The starting design was a 122-residue nanobody modelled against a Mut7-C RNAse domain-containing protein from a Deltaproteobacteria bacterium. All structures and binding effects described here were computed, and would need experiments to confirm them.

Target: MARRFIVDSMLGKLAKWLRILGFDARCNRIFSIVQIAEWGREGFIVVTRNRRWGSQWPLVQLTPNDPMEQLRELVRFCGIGREEAAPLERCIQCNGELRQIPKEEARGAVPDFIYQTHALFHQCPGCGKIYWLGSHPGRIKERIRRELGWTF

Starting nanobody: QVQLQESGGGLVQAGGSLRLSCAVSGSISGIYRVGWYRQAPGKQREFVASIRSDGKTYYRDSVKGRFTISRDNAKNTVYLQMNSLKPEDTAVYYCNADPNGGSLFDDGDDYWGQGTQVTVSS

Structure prediction before any mutation:
């Protein structure tokens, strides 16, 4: 079972990172300890930088301002392994589950050079966004490898 | 870089109509997708509608049949025509531009406008 997160609405970039890695990551405001407990019973890990709520499970209190450092701290605290990550399974915009689509459905809907150089495309059925894995070495992949030890 | 300027929000009675505009800097034909999201007080931002560079449109179920997204390439503008408005449509509406599509792990973010308030009174 993939981990599921409630991410404090102030941590929107962290939520996007979690979705990139394939996790169910929902942005919410946190109003009370009772709400946190209810989310815990539903199987969510609750993530915030706010010190008001303490740090008792299922709440993870993060200290860094930088989203990649936030992700590193969360992954290490929860013991999340590379094998739990599943890129191309979650929509960055909608948090919905993506579905693989035939390459032909991406024609005209992605840049031509992407269509010509990629075989696998996924689409959010809710908002229609089409996704593919970046193929070139990039600052983001290198930072994930350096910070988490994960290769994609 | 892409800059977005929203307009067309306001106060309207239930059952009324508004048309939102999102002016996009540069050529809109080079932008993979432009869309509208909305956020009511105390709620998560939610998808409303989008239009892709190939002309395909997508809608949140609760607005299908009432809202229409369109684009005018000559004016570099995306429109959201909102008909049969309901009080639950009250929110700040944000334009979003995605110039690169969905390449995971590449640099670059989506672009967002500042938002325009839509208020639907009963």
């Amino acid at each position: 079972m993939a981990r599921r997160f409630i991410v404090d609405s102030m941590l929107g970039k962290l939520a996007k990172w979690l979705r990139i890695l394939g996790f169910d990551a929902r942005c919410n405001r946190i109003f009370s300890i009772v709400q946190i407990a209810e989310w815990g019973r539903e199987g969510f890990i609750v993530v915030t930088r706010n010190r008001r709520w303490g740090s008792q499970w299922p709440l993870v209190q993060l200290t860094p301002n930088d989203p990649m450092e936030q992700l590193r701290e969360l992954v290490r605290f929860c013991g999340i392994g590379r094998e739990e990550a599943a890129p191309l399974e979650r929509c960055i915009q909608c948090n919905g589950e993506l579905r693989q689509i035939p390459k032909e459905e991406a024609r005209g809907a992605v840049p031509d050079f992407i269509y010509q150089t990629h075989a696998l495309f996924h689409q959010c059925p809710g908002c229609g966004k089409i996704y593919w894995l970046g193929s070139h070495p990039g600052r983001i992949k290198e930072r994930i490898r350096r910070e988490l030890g994960w290769t994609f | 870089q892409v800059q977005l300027q929203e307009s067309g929000g306001g106060l309207v009675q239930a059952g009324g109509s508004l048309r939102l505009s999102c002016a996009v800097s540069g050529s809109i034909s080079g932008i993979y997708r432009v869309g509208w999201y909305r956020q009511a007080p105390g709620k998560q931002r939610e998808f409303v509608a989008s239009i892709r560079s190939d002309g395909k449109t997508y809608y949140r179920d609760s607005v299908k049949g009432r809202f229409t997204i369109s684009r005018d390439n000559a004016k570099n503008t995306v429109y959201l025509q909102m008909n049969s408005l309901k009080p639950e449509d009250t929110a700040v509406y944000y334009c979003n531009a995605d110039p690169n599509g969905g390449s995971l792990f590449d640099d670059g973010d989506d672009y967002w406008g500042q938002g325009t308030q839509v208020t639907v009174s009963s």

Numbering runs sequentially along each chain, with no antibody scheme. In the binder's CDR3, Gly102 and Leu104 formed backbone hydrogen bonds around target Trp132, while Leu104 and Phe105 lay against a largely hydrophobic surface. Binder Asp98 and Asp110 made salt bridges to target Lys129, which also adjoined Arg33 of CDR1. CDR1 and CDR2 met the target loops around Ala109 and Cys127.

## Mutant 1: G102N, D110Y

With G102N and D110Y in CDR3, predicted binding was greatly reduced. Gly102 had hydrogen-bonded to the backbone of target Ile130 and Trp132, and Asp110 had engaged target Gln93 and Lys129. The mutant could not be placed reliably. Crowding at the backbone and loss of charge were both plausible causes.

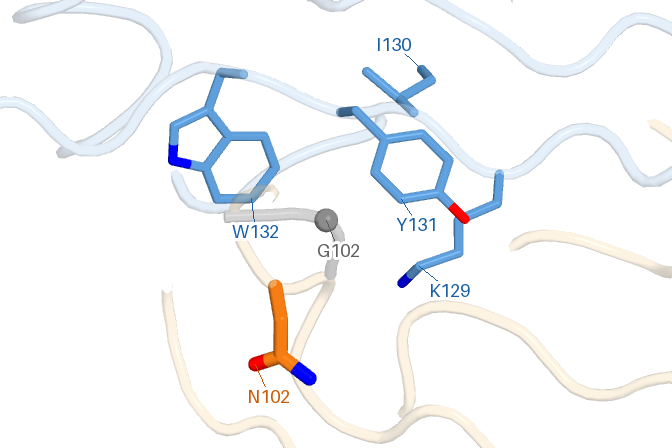
G102N near target Ile130 and Trp132, with the old side chain gray, the new one orange and target residues blue. These views use one predicted model apiece and draw its polar contacts as dashes; the text goes by what most predictions agree on, which may be fewer bonds.

## Mutant 2: Y58K, D98N

The Y58K, D98N mutant was predicted to bind far worse than the parent. Tyr58 in CDR2 had hydrogen-bonded to target Gln123 and covered Cys127 and Gly128. No dependable complex emerged, but adding a positive charge while neutralizing Asp98 may have disfavored the approach to target Lys129.

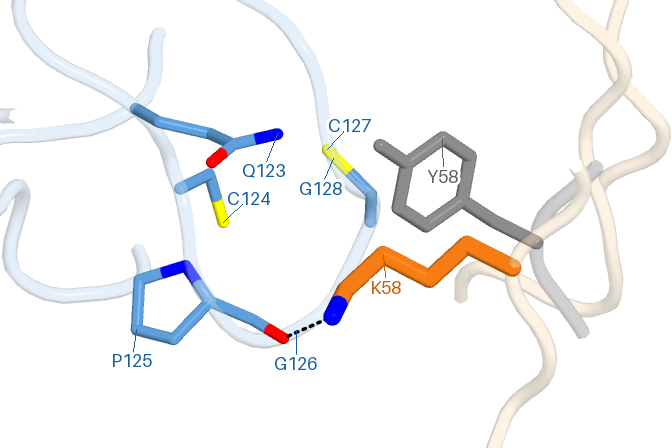
Y58K beside target Gln123, Cys127 and Gly128.

## Mutant 3: Y58D, L104M

Y58D with L104M left predicted binding essentially unchanged, and the parent was retained. Asp58 lost the hydrogen bond to target Gln123. Met104 kept leucine's contacts with target Leu88, Ile92, Tyr131 and Leu133, suggesting that this patch accepted another hydrophobic shape. A new salt bridge from binder Asp107 to target Lys129 may have offset the losses.

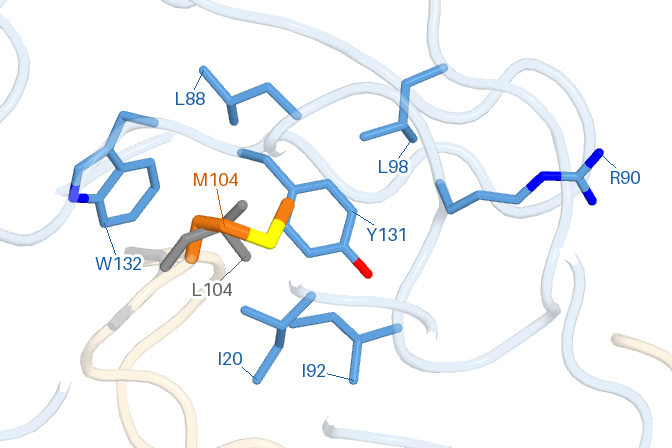
L104M among target Ile20, Leu88, Ile92 and Tyr131.

## Mutant 4: R33E, G101D

Predicted affinity was much lower with R33E and G101D. Arg33 had hydrogen-bonded to the backbone of target Cys127, while Gly101 in CDR3 had skimmed target Lys129, Ile130 and Trp132. Acids might have been expected to suit the nearby lysine, but the mutant gave no trustworthy structure to explain the result.

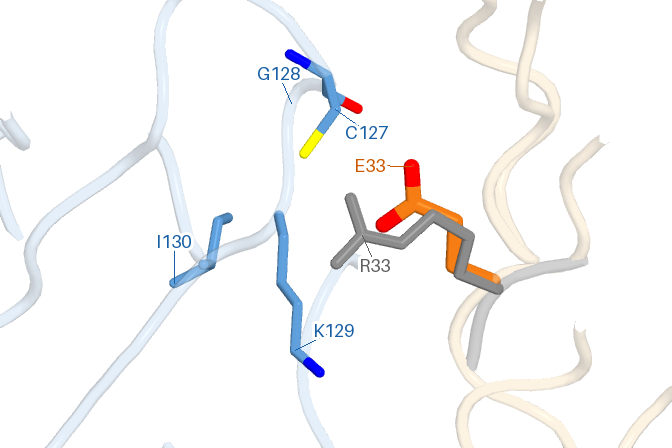
R33E near target Cys127 and Lys129, with the mutant overlaid on the parent's pose.

## Mutant 5: D98W, D107Y

The CDR3 pair D98W and D107Y underperformed badly in silico. Asp98 had paired with target Lys129, and Asp107 had rested against target Ile140. The new contacts were uncertain, though exchanging acids for large rings could have both removed attraction and introduced crowding.

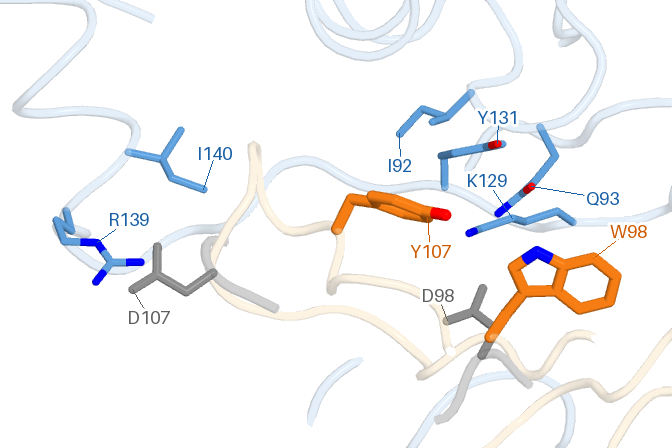
D98W and D107Y overlaid on the parent's pose, with target Lys129, Tyr131 and Ile140.

## Mutant 6: D54F, D98Y

D54F and D98Y sharply reduced predicted binding. Asp54 in CDR2 had touched target Gly108 and Ala109, and the mutant had no reliable placement. As in mutants 2 and 5, the Asp98 salt bridge was a suspect, although a second replacement confounded each case.

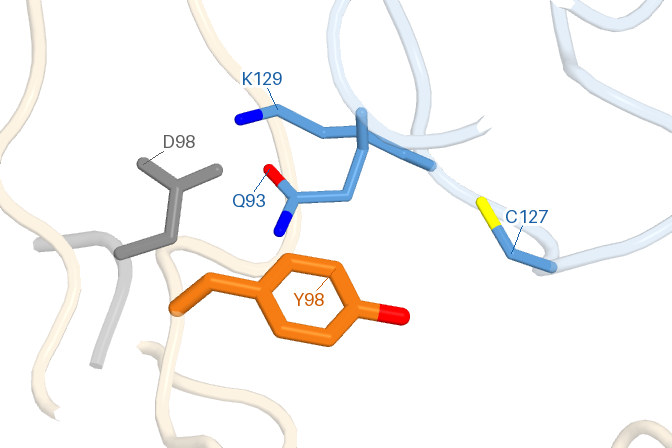
D98Y with target Gln93, Cys127 and Lys129.

## Mutant 7: R33E, L104S

Carrying R33E and L104S, the nanobody was predicted to bind worse. It adopted a different pose, in which Glu33 formed salt bridges with target Arg143 and Arg146, and Ser104 only grazed target Ile20, Arg139 and Ile140. Small, polar serine probably could not hold leucine's hydrophobic site, though the charge reversal may also have driven the move.

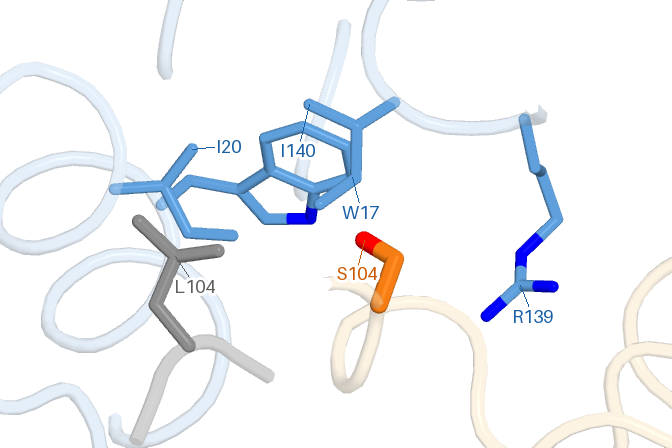
L104S near target Ile20, Arg139 and Ile140, with the parent overlaid on the mutant's pose.

## Mutant 8: G102P

G102P alone made predicted affinity far lower. No convincing pose remained in place of the one in which Gly102 bonded to target Ile130 and Trp132. Proline lacks an amide hydrogen and restricts backbone angles, so it probably disrupted that pairing.

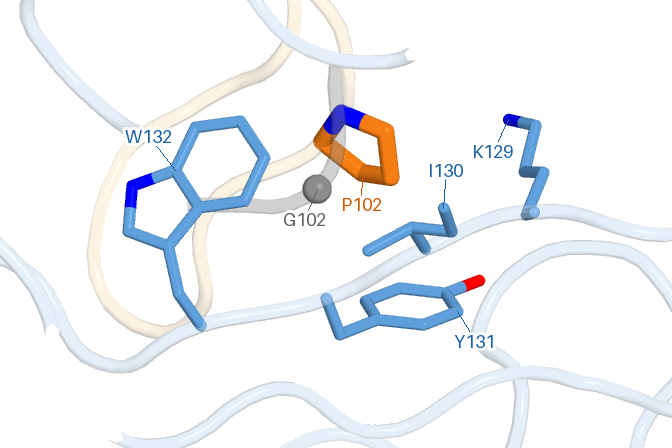
G102P alongside target Ile130, Tyr131 and Trp132.

## Mutant 9: R33T, S103G

R33T with S103G improved predicted binding, and this mutant became the parent. Thr33 gave up the hydrogen bond to target Cys127 but removed a positive charge beside target Lys129. Gly103 in CDR3 lost serine's hydrogen bond to target Trp132, while binder Asp110 gained a salt bridge to target Lys16. Reduced repulsion or a freer backbone may have outweighed the lost bonds.

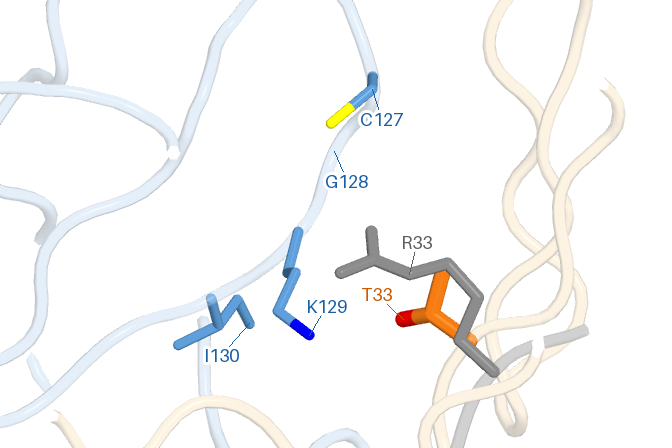
R33T next to target Cys127 and Lys129.

## Mutant 10: N100G, L104I

The CDR3 mutant with N100G and L104I outperformed its parent in silico and was carried forward. Asn100 had made no lasting contact, and Gly100 only brushed target Pro111 and Trp132. Ile104 retained target Leu88, Ile92 and Tyr131 but lost Pro87 and the backbone bond to Gly134. Binder Phe105 and Asp106 gained hydrogen bonds to the backbone of target Leu133 and Ser135, respectively. The loop may have settled more favorably, through either replacement or both.

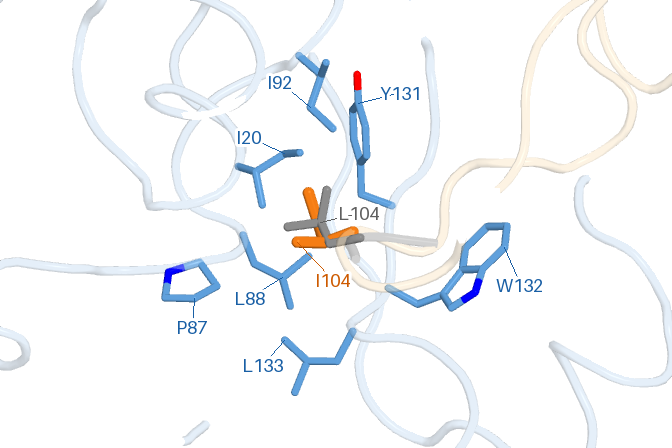
L104I among target Leu88, Ile92 and Tyr131.

## Mutant 11: T33Y

Predicted affinity was higher with T33Y, which gave the next parent. Thr33 had lacked a stable contact, whereas tyrosine reached target Cys127 and Lys129. The ring plausibly filled the space once held by arginine without restoring its charge. Binder Arg52 also engaged target Gly128 and Ile130, although binder Asp110 lost its salt bridge to Lys129.

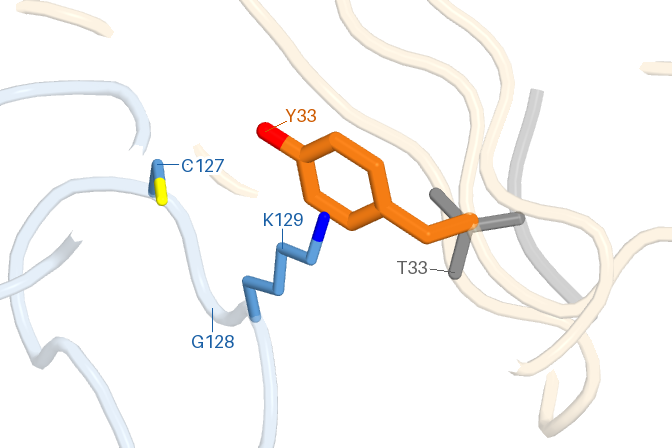
T33Y beside target Cys127, Gly128 and Lys129.

## Mutant 12: Y32K, D107T

Y32K and D107T together reduced predicted binding. Tyr32 in CDR1 had lain across target Ala109, Val110 and Pro111, a nonpolar stretch that lysine scarcely reached. Thr107 contacted target Ile92, where aspartate had met Arg139. Lost aromatic packing was a likely contributor, as was the departure of binder Arg52 from target Gly128 and Ile130.

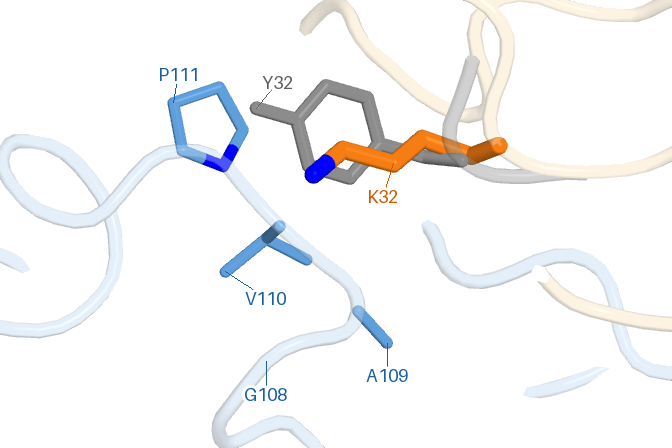
Y32K at the target loop from Gly108 to Pro111.

## Mutant 13: D54M, D106V

With D54M and D106V, the design underperformed in silico. Met54 touched target Gly108 instead of Ala109, and CDR3 position 106 stayed in only light contact. Binder Phe105 lost its backbone bond to target Leu133, but binder Ile104 gained one to target Gly134. These exchanges did not clearly explain the decline.

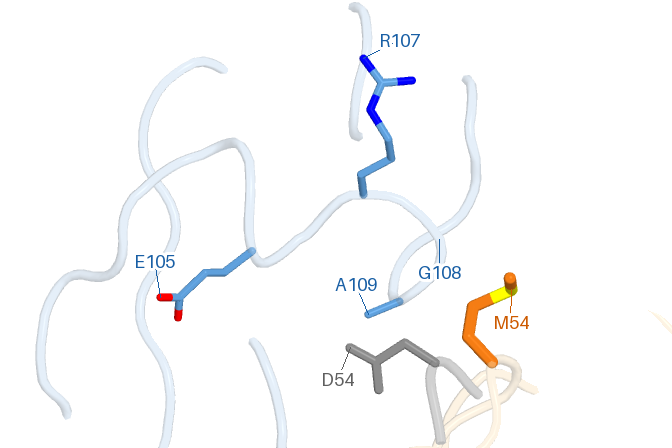
D54M near target Gly108 and Ala109.

## Mutant 14: D54G, Y58F

The CDR2 replacements D54G and Y58F lowered predicted affinity. Phe58 covered target Cys127 and Gly128 as tyrosine had, but binder positions 54 and 32 both lost contact with target Ala109. A looser loop or the missing hydroxyl could have been responsible.

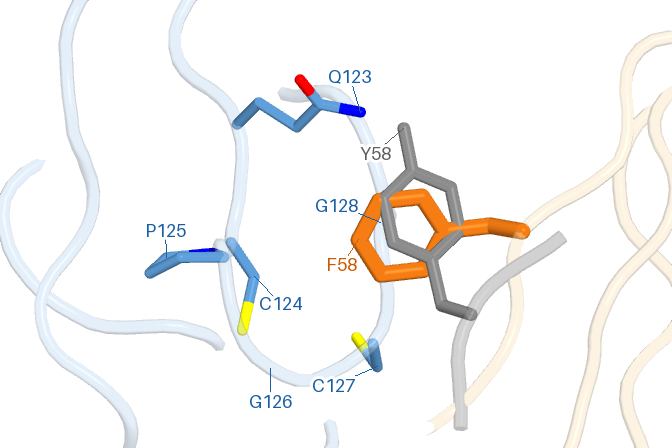
Y58F with target Gln123, Cys127 and Gly128.

## Mutant 15: Y32L, F105H

The Y32L, F105H mutant was predicted to bind much worse. Leu32 preserved tyrosine's contacts. Phe105 had nestled among target Ile20, Pro87, Leu133, Ile140, Lys141, Ile144 and Phe152, whereas His105 kept only a glancing contact with Ile140. This pointed to the smaller, more polar ring as the likelier cause.

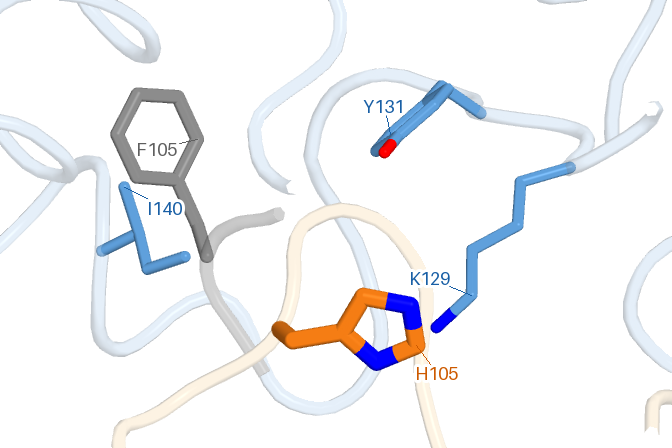
F105H with target Lys129, Tyr131 and Ile140, the parent overlaid on the mutant's pose.

## Mutant 16: S50Y

Predicted binding was greatly reduced by S50Y alone. Ser50 in CDR2 had hydrogen-bonded to the backbone of target Cys127. Tyrosine instead pressed against Cys127 and hydrogen-bonded to target Lys129, while binder Arg52 lost its hold on target Gly128 and Ile130. Despite its new contacts, the ring seemed too bulky to preserve the surrounding fit.

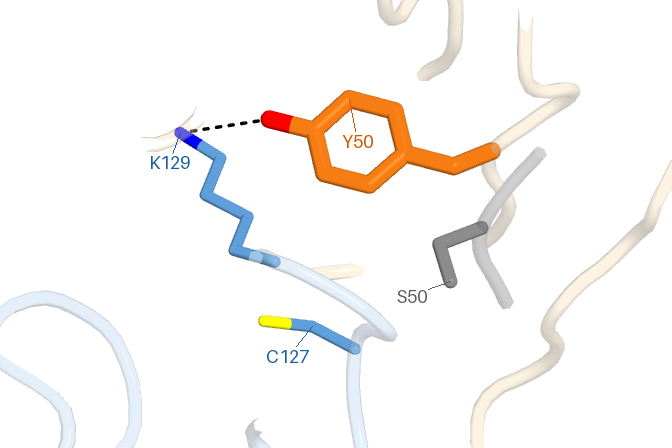
S50Y next to target Cys127 and Lys129.

## Mutant 17: S53D, D98Y

S53D with D98Y gave far lower predicted affinity. In CDR2, Asp53 lost serine's hydrogen bond to the backbone of target Gly108. Tyr98 lay against target Lys129 and Trp132 but could not form a salt bridge, and binder Arg52 again left target Gly128 and Ile130. Renewed pairing of binder Asp110 with Lys129 apparently did not compensate.

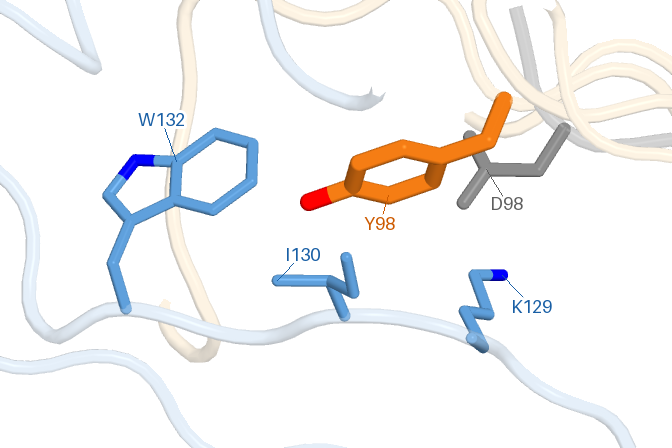
D98Y near target Lys129, Ile130 and Trp132.

## Final design

Mutant 11 was the best overall and was predicted to bind far better than the start, with a confidently modelled interface. Its net replacements were R33Y, N100G, S103G and L104I.

Final nanobody: QVQLQESGGGLVQAGGSLRLSCAVSGSISGIYYVGWYRQAPGKQREFVASIRSDGKTYYRDSVKGRFTISRDNAKNTVYLQMNSLKPEDTAVYYCNADPGGGGIFDDGDDYWGQGTQVTVSS

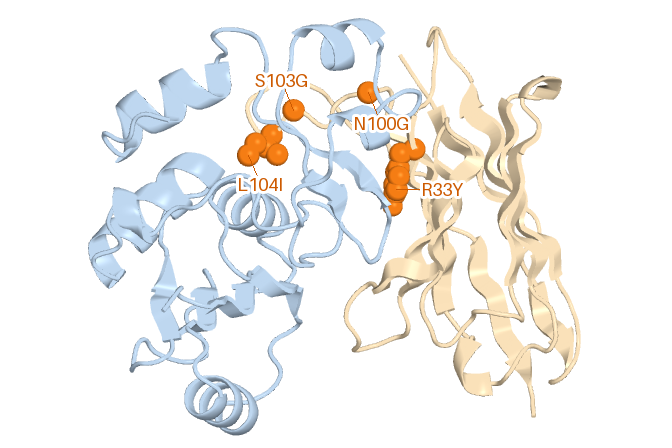
The final complex, with the target pale blue, the binder pale orange and side chains that differ from the start as orange spheres.

## What the predictions favored

The predictions favored a CDR3 paired with the target backbone at Trp132 and Leu133, with glycine at binder position 102. Glycines at 100 and 103 accompanied gains but were never tested alone. The hydrophobic surface suited leucine, isoleucine or methionine at binder position 104, and phenylalanine at 105.

Around target Cys127 and Lys129, the preferred binder had an acid at 98, a neutral tyrosine at 33 and a small serine at 50, leaving Arg52 able to reach target Gly128. Binder Tyr32 supplied a nonpolar face for the target's Ala109 loop.

The clearest things to avoid were proline at binder position 102 and tyrosine's bulk at 50. Paired replacements also argued, less directly, against removing the charge at 98, placing lysine at 32, or putting polar side chains at 104 and 105.